# An antibody Fv against a Fusobacteriia DUF4325 protein

This site on the DUF4325 domain-containing protein from Fusobacteriia poses a mixed chemical problem. Hydrophobic side chains lie among lysines, glutamates and amides on a largely helical surface, so a binder has to cover nonpolar patches without stranding their polar neighbors. All structures and outcomes here were computed, not measured.

Target: MHIIVKNFLELGRDVLYSNIKRNFEKGKKLVLDFRGIDEIDEEFLGETLGRVIEEHNFQAISTQINFINVNNDIKKSIKKLI

Starting Fv: VH: DVKLVESGGGLVKLGGSLKLSCAASGFTFNEYLMSWVRQTPEKRLELVAVIWANSFLDYYPDTVKGRFTISRDNAQNTLYLQMSSLKSEDTALYYCARGTDVPGTALEYWGQGTTLTVSS VL: DVVMTQTPLSLPVSLGDQASISCRSSQSVVSTGGNNYLHWYLQKPGQSPKLLIYKASNRASGVPDRFSGSGSGTDFTLKISRVEAEDLGVYFCSQNLYKLITFGGGTKLEIK

Co-folded model of the target and the binder:
Amino acid sequence: MHIIVKNFLELGRDVLYSNIKRNFEKGKKLVLDFRGIDEIDEEFLGETLGRVIEEHNFQAISTQINFINVNNDIKKSIKKLI
Amino acid sequence: DVKLVESGGGLVKLGGSLKLSCAASGFTFNEYLMSWVRQTPEKRLELVAVIWANSFLDYYPDTVKGRFTISRDNAQNTLYLQMSSLKSEDTALYYCARGTDVPGTALEYWGQGTTLTVSS
Amino acid sequence: DVVMTQTPLSLPVSLGDQASISCRSSQSVVSTGGNNYLHWYLQKPGQSPKLLIYKASNRASGVPDRFSGSGSGTDFTLKISRVEAEDLGVYFCSQNLYKLITFGGGTKLEIK
């Protein structure tokens, strides 16, 4: 399952969260694609990916979610979240 | 069968450097988060580093942050721990470890460990 | 970091006794999905740690049913109904809810 994160910045946090959660809990491998994003609001990331992490744990996320097109600032923000 | 074999331990002077290796076999190495856990002479267990399957993220407790670097070579099925600025409190038995097949569960597979001794 | 506190530090027993070991965490180790990410390990003399109980109460493969785990949140217990010689060693609890796994200080189960 390929999720382009930029498409959800205007659709809202709950929509992105529900898409990540639904596909993750079905056991699907996920690709979170950060194309076109230079910076991301840490609250946005916390209320989306962060909620899924809190419902499970770090090790589960590491096996099912791949992050692509991530610059150093976004990588740092993801690292803080976990 | 899952097998983890640590190597590269030895005697190192205060402030010195050493690189540990862990050879992995019996599983698809590039699909697993890997950890280094040390056991002190007092028998306490401490995580010292963890690395994501694709090396996307790595983490360290504050006690070793900035001095230790975890890395992996997925083509060679090998995990590494580069240690520098070594202190006497780094003296320990260093284990390579992998979680269970069920994502998110406990460290199930441990190697035999390799010993680092830091002397003045 | 989540501090894991085990009691007692040393537990002398006679073979056949019941043993009970406590583990308390400084923060909850229950995910919002309802799982207790608390695990128990046994380290026998000269060996690496072996997983005994995972997610508070599930026995790992090959672990005898005389071992049982219970508790939730911050307060967990490992019980051994009838201690055998092969059970001697150091028991560790551990949490992996968070990215930095932490371990308890250990409980040495030894013969009186």

Numbering is sequential along each chain. Each variant was built on, and compared with, the best design so far, called the incumbent.

## The heavy-chain CDR2 patch and light-chain edge

Heavy-chain L33R/F56L with light-chain T32I was scored against the incumbent, and its predicted binding was far worse. No reliable pose emerged. Heavy-chain Leu33 had rested on target Phe58, Gln59 and Ser62, and heavy-chain Phe56 on target Phe67, Val70, Lys75 and Ile78. Light-chain Thr32 had hydrogen-bonded to the target backbone at Glu54 and Glu55. Burying an arginine or losing the threonine hydroxyl could each have been costly.

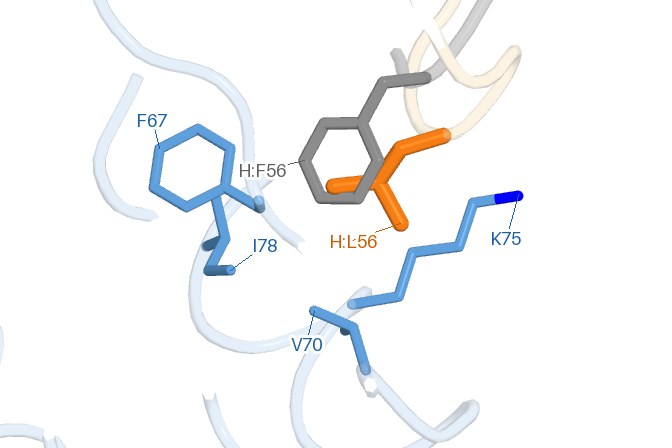
Heavy-chain F56L beside target Phe67, Val70, Lys75 and Ile78, with the old side chain gray, the new one orange and target residues blue. Throughout, dashed lines are the polar contacts of just the one model drawn; the discussion ignores those that don't recur across predictions.

In simulations, heavy-chain F56L/V102Y was predicted to bind less favorably than the incumbent. Leu56 kept target Phe67 and Lys75 but lost Val70 and Ile78. Tyr102 reached target Gly27 and Gln64, where valine had made no stable contact, but neighboring heavy-chain Pro103 and Gly104 disengaged. Those losses apparently outweighed the gain.

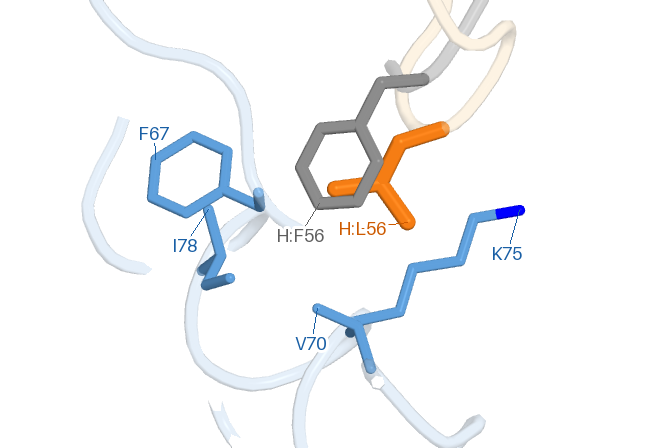
Heavy-chain F56L beside target Phe67, Val70, Lys75 and Ile78.

Heavy-chain L57V with light-chain Y37S seemed highly unfavorable to modelled binding. Leu57 had lain against target Lys75 and Lys79, and Tyr37 against target His56 and Asn57. Both replacements were smaller and may have left gaps, though no dependable pose was available to check.

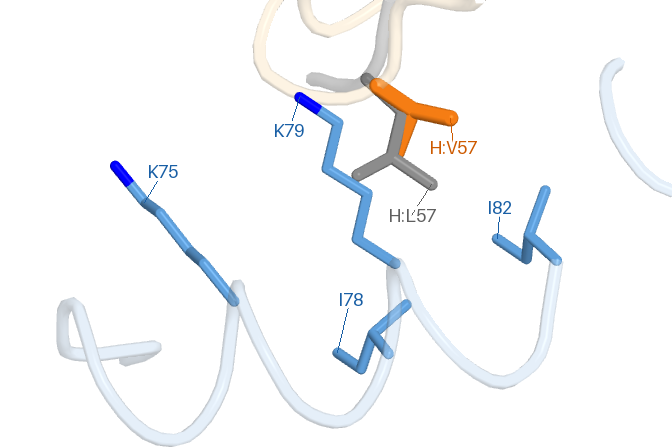
Heavy-chain L57V beside target Lys75, Ile78, Lys79 and Ile82.

Light-chain T32Y/K99E was judged far worse in predicted binding. Its pose was also uncertain. Tyrosine may have been too bulky for Thr32's close approach to target Glu54 and Glu55. Glutamate could not replace the hydrogen bond that Lys99 had donated to the backbone of target Ile82.

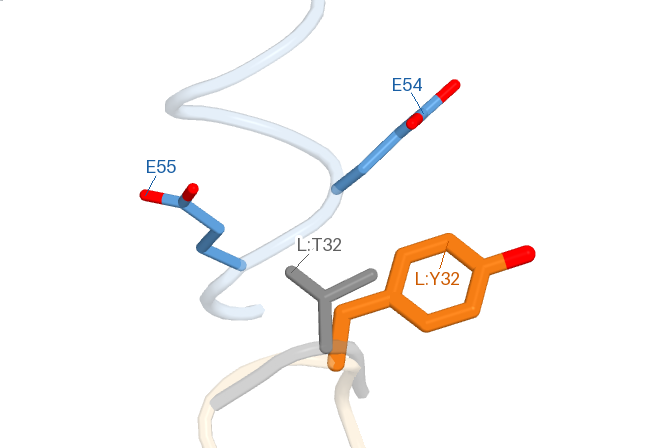
Light-chain T32Y beside target Glu54 and Glu55.

In complex with the target, light-chain Y37F/L97F was computed to bind less favorably. Phe37 preserved the contacts with target His56 and Asn57, and Phe97 settled against Asn57, which leucine had only grazed. However, light-chain Ser31 lost target His56, and Thr32 loosened its hold on target Glu54, suggesting that the loop had shifted.

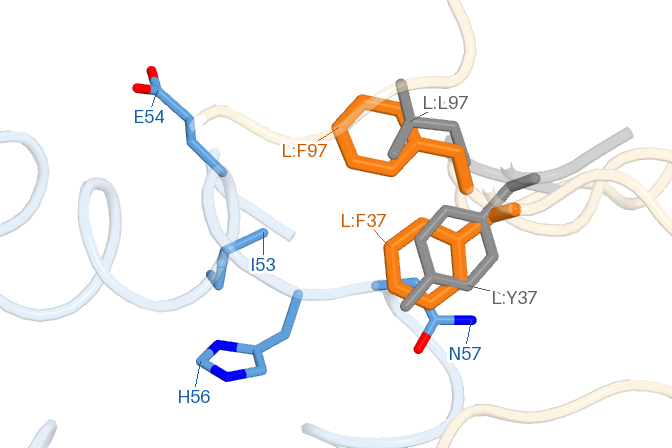
Light-chain Y37F/L97F beside target Ile53, Glu54, His56 and Asn57.

Heavy-chain F56I/L57D/Y59K appeared unfavorable to computed binding. Ile56 lost target Val70 and the backbone hydrogen bond to Lys75. Asp57 formed a salt bridge with target Lys79, but heavy-chain Asp58 lost its own. Lys59 gave up the tyrosine's contacts with target Phe58 and Lys79. Nonpolar coverage had evidently been traded for no additional charge pairing.

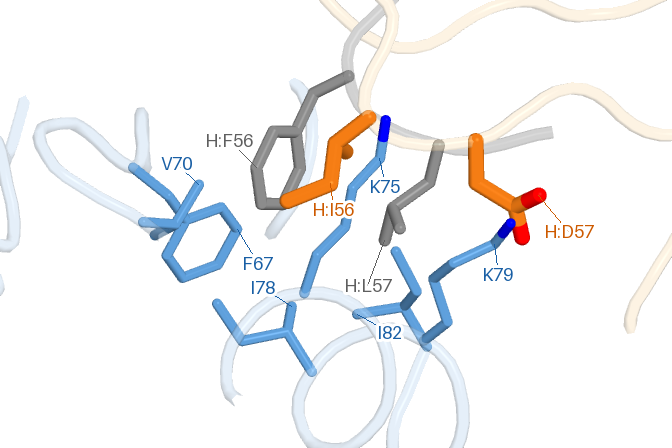
Heavy-chain F56I/L57D beside target Phe67, Val70, Lys75, Ile78, Lys79 and Ile82.

## Around target Phe58

Heavy-chain Y59F with light-chain N96D/K99P was judged better in predicted binding and became the incumbent. Phe59 kept target Lys79 and exchanged Phe58 for Ile82. Asp96 added hydrogen bonds to target Asn57 and Gln59, whose amides can donate to a carboxylate. Pro99 lost lysine's hydrogen bond but still covered target Phe58 and Ile82. Better matching of polar and nonpolar surfaces plausibly helped, though no mutation was isolated.

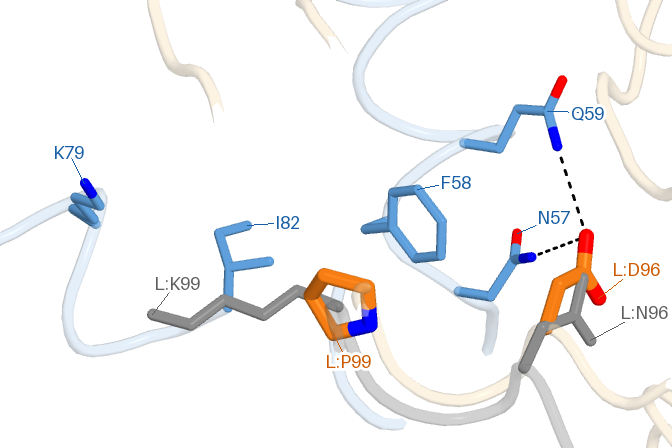
Light-chain N96D/K99P beside target Asn57, Phe58, Gln59, Lys79 and Ile82.

In simulations, heavy-chain L33P with light-chain Y98G was predicted to bind more favorably, and both mutations were carried forward. Pro33 kept target Ser62, leaving Phe58 and Gln59 for Thr63. Light-chain position 98 only brushed target Phe58 before and after. Heavy-chain Val50 and Phe59 now met Phe58, and heavy-chain Trp52 gained a hydrogen bond to the backbone of target Ile65. The smaller residues may have let their neighbors seat more closely.

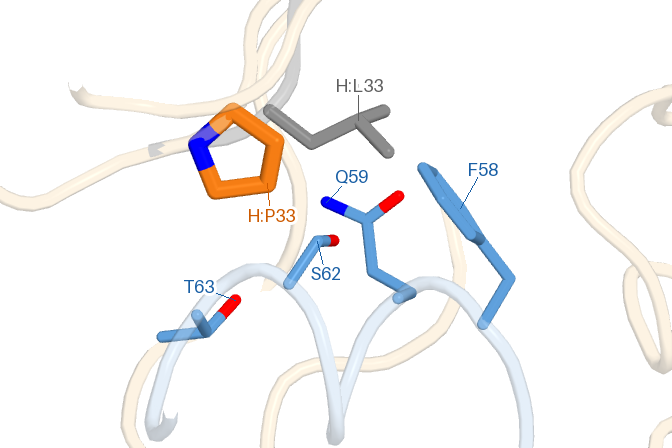
Heavy-chain L33P beside target Phe58, Gln59, Ser62 and Thr63.

## The heavy-chain CDR3 loop and its neighbors

Heavy-chain F56L/G104I/T105S seemed inconsequential for predicted binding, so the incumbent stayed. Leu56 lost only target Ile78. Ile104 forfeited glycine's backbone hydrogen bond with target Ala60, while Ser105 bonded to target Asn57 through its backbone instead of its side chain. New contacts with target Gln64 and Asn66 may have compensated.

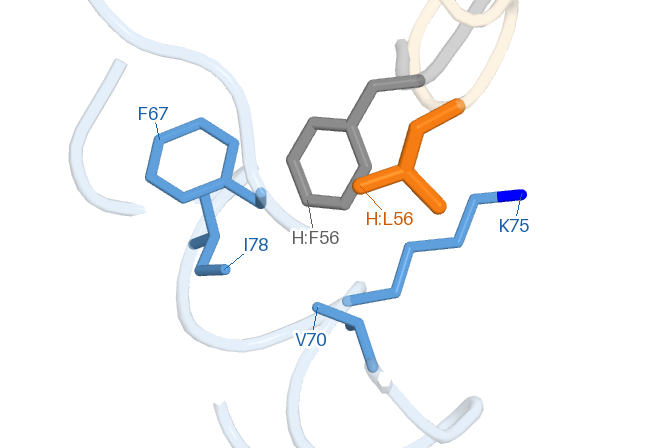
Heavy-chain F56L beside target Phe67, Val70, Lys75 and Ile78.

Heavy-chain F56L/V102Y was scored against this newer incumbent, and its computed binding was worse. Leu56 again missed target Ile78. Tyr102 kept valine's contacts with target Gly27 and Gln64 and added a hydrogen bond to the Glu25 backbone, while heavy-chain Asp58 regained its salt bridge. These contacts did not readily explain the decline.

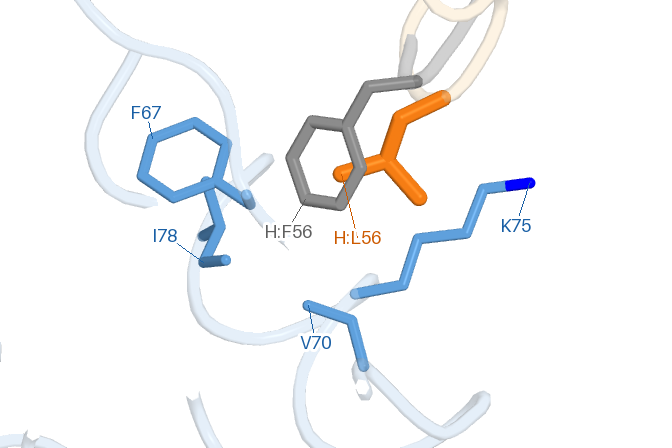
Heavy-chain F56L beside target Phe67, Val70, Lys75 and Ile78.

In complex with the target, heavy-chain V102L/G104Y was predicted to bind more favorably and became the incumbent. Leu102 kept target Gly27 but released Gln64. Tyr104 preserved the backbone bond with target Ala60, added another to Asn57, and lay across Ala60, Thr63 and Gln64. Its ring probably covered surface that glycine had left bare, although the mutations were tested only together.

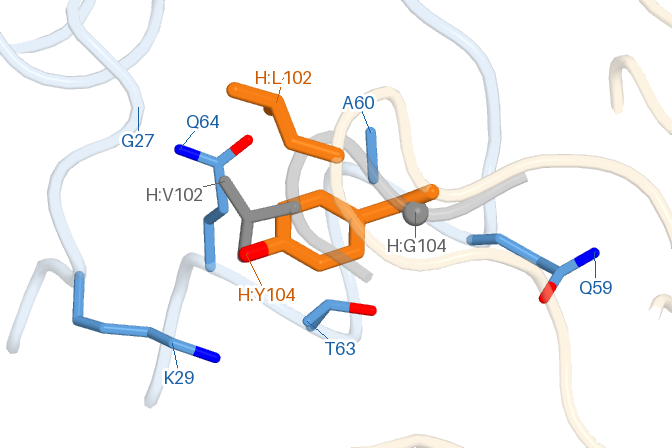
Heavy-chain V102L/G104Y beside target Gly27, Lys29, Gln59, Ala60, Thr63 and Gln64.

Heavy-chain Y104Q/A106H with light-chain D96S appeared highly unfavorable to predicted binding. Gln104 lost target Gln64 and the backbone bond with Ala60, and His106 lost alanine's backbone bond to target Gln59. Ser96 held target Asn57 only through its backbone and released Gln59. The central polar network seemed to have come apart.

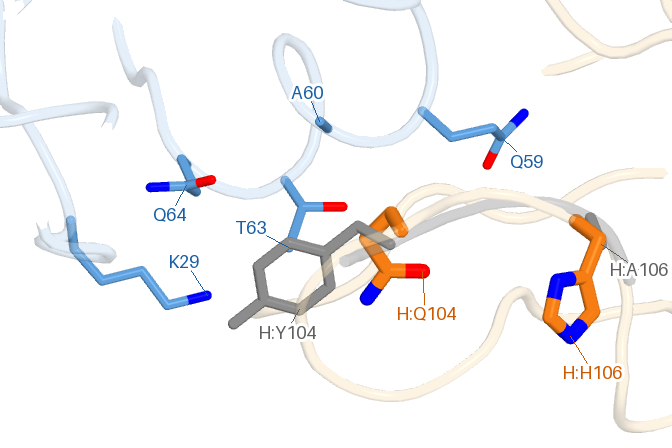
Heavy-chain Y104Q/A106H beside target Lys29, Gln59, Ala60, Thr63 and Gln64.

## Light-chain CDR1 and heavy-chain supports

Heavy-chain L107G with light-chain S31R was judged worse in computed binding. Arg31 moved serine's hydrogen bond from the backbone of target Glu55 to that of His56, without forming a salt bridge. Leu107 had scarcely reached target Gln59, yet heavy-chain Tyr104 and Ala106 lost their backbone bonds to target Ala60 and Gln59. The leucine may have been bracing that loop.

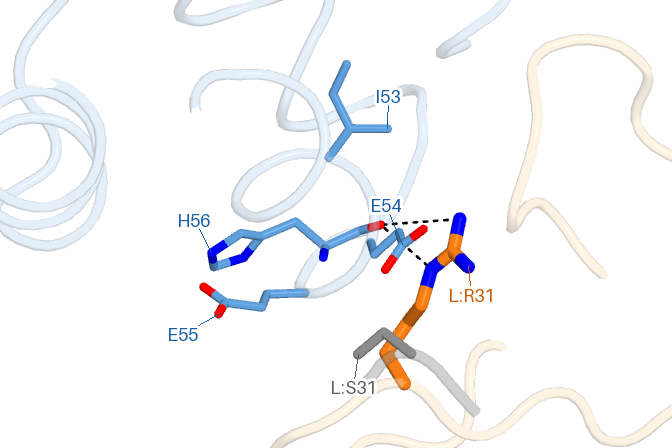
Light-chain S31R beside target Ile53, Glu54, Glu55 and His56.

In simulations, heavy-chain P33S with light-chain Y37L/D96F was predicted to bind far less favorably. Ser33 hydrogen-bonded to target Ser62 but lost Thr63, and Leu37 lost target His56. Phe96 touched target Gln59 but could not reproduce aspartate's hydrogen bonds. Heavy-chain Tyr104 also lost its backbone bonds, suggesting disruption across the center.

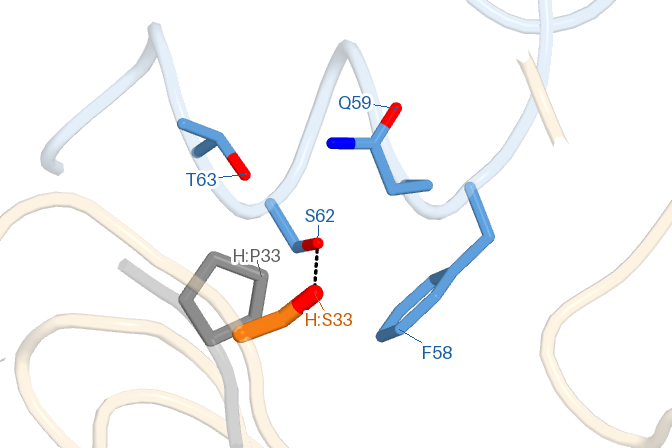
Heavy-chain P33S beside target Phe58, Gln59, Ser62 and Thr63.

Heavy-chain L57T with light-chain S31A seemed unfavorable to modelled binding. Thr57 replaced leucine's packing against target Lys75 and Lys79 with a hydrogen bond to Lys79. Ala31 stayed against target Glu55 and His56 but lacked the hydroxyl that had bonded to the Glu55 backbone. Either loss could have been responsible.

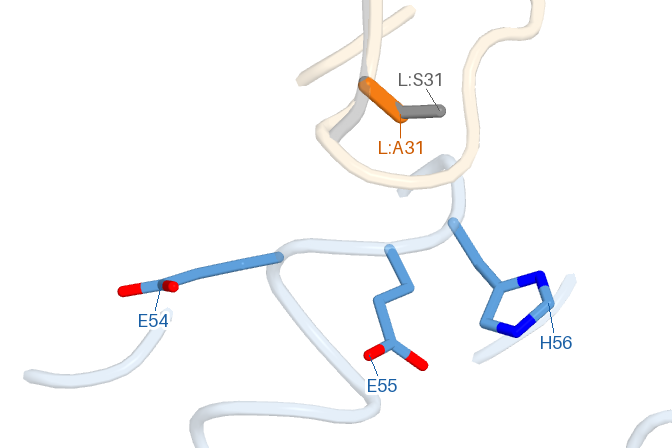
Light-chain S31A beside target Glu54, Glu55 and His56.

## The interface as a whole

The best design carried heavy-chain L33P/Y59F/V102L/G104Y and light-chain N96D/Y98G/K99P. Its predicted binding was far better than the starting Fv's, and its interface was modelled with confidence.

Best Fv: VH: DVKLVESGGGLVKLGGSLKLSCAASGFTFNEYPMSWVRQTPEKRLELVAVIWANSFLDFYPDTVKGRFTISRDNAQNTLYLQMSSLKSEDTALYYCARGTDLPYTALEYWGQGTTLTVSS VL: DVVMTQTPLSLPVSLGDQASISCRSSQSVVSTGGNNYLHWYLQKPGQSPKLLIYKASNRASGVPDRFSGSGSGTDFTLKISRVEAEDLGVYFCSQDLGPLITFGGGTKLEIK

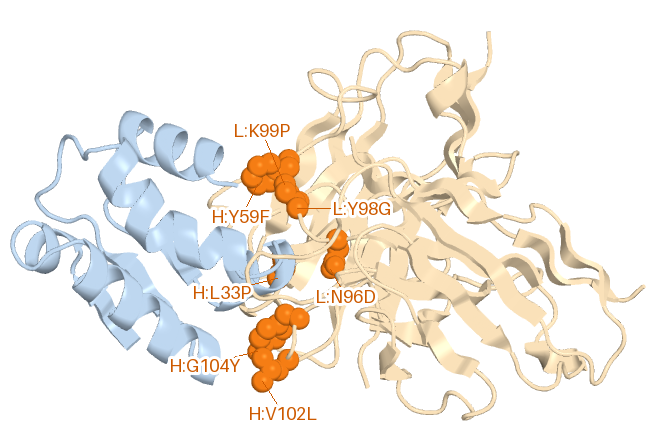
The whole final complex, with the target pale blue, the binder pale orange and side chains that differ from the start as orange spheres.

The predictions favored nonpolar cover for target Phe58 and Ile82, supplied by heavy-chain Trp52 and Phe59 and light-chain Pro99, with heavy-chain Val50 also on Phe58. Heavy-chain Phe56 spanned the patch at target Phe67 more fully than leucine or isoleucine, and heavy-chain Leu57 suited the hydrocarbon stems of target Lys75 and Lys79.

At the center, they favored a hydrogen-bond acceptor, light-chain Asp96, for target Asn57 and Gln59, flanked by an aromatic heavy-chain Tyr104 and a compact heavy-chain Pro33. Around target Glu54 to Asn57, they favored small hydroxyl side chains at light-chain 31 and 32 and tyrosine at light-chain 37.

The models argued against added charge on the heavy-chain CDR2 patch, a shorter side chain at heavy-chain 57, bulk at light-chain 31 or 32, and loss of the light-chain 96 carboxylate. Because every variant combined mutations, these single-position preferences remained inferences.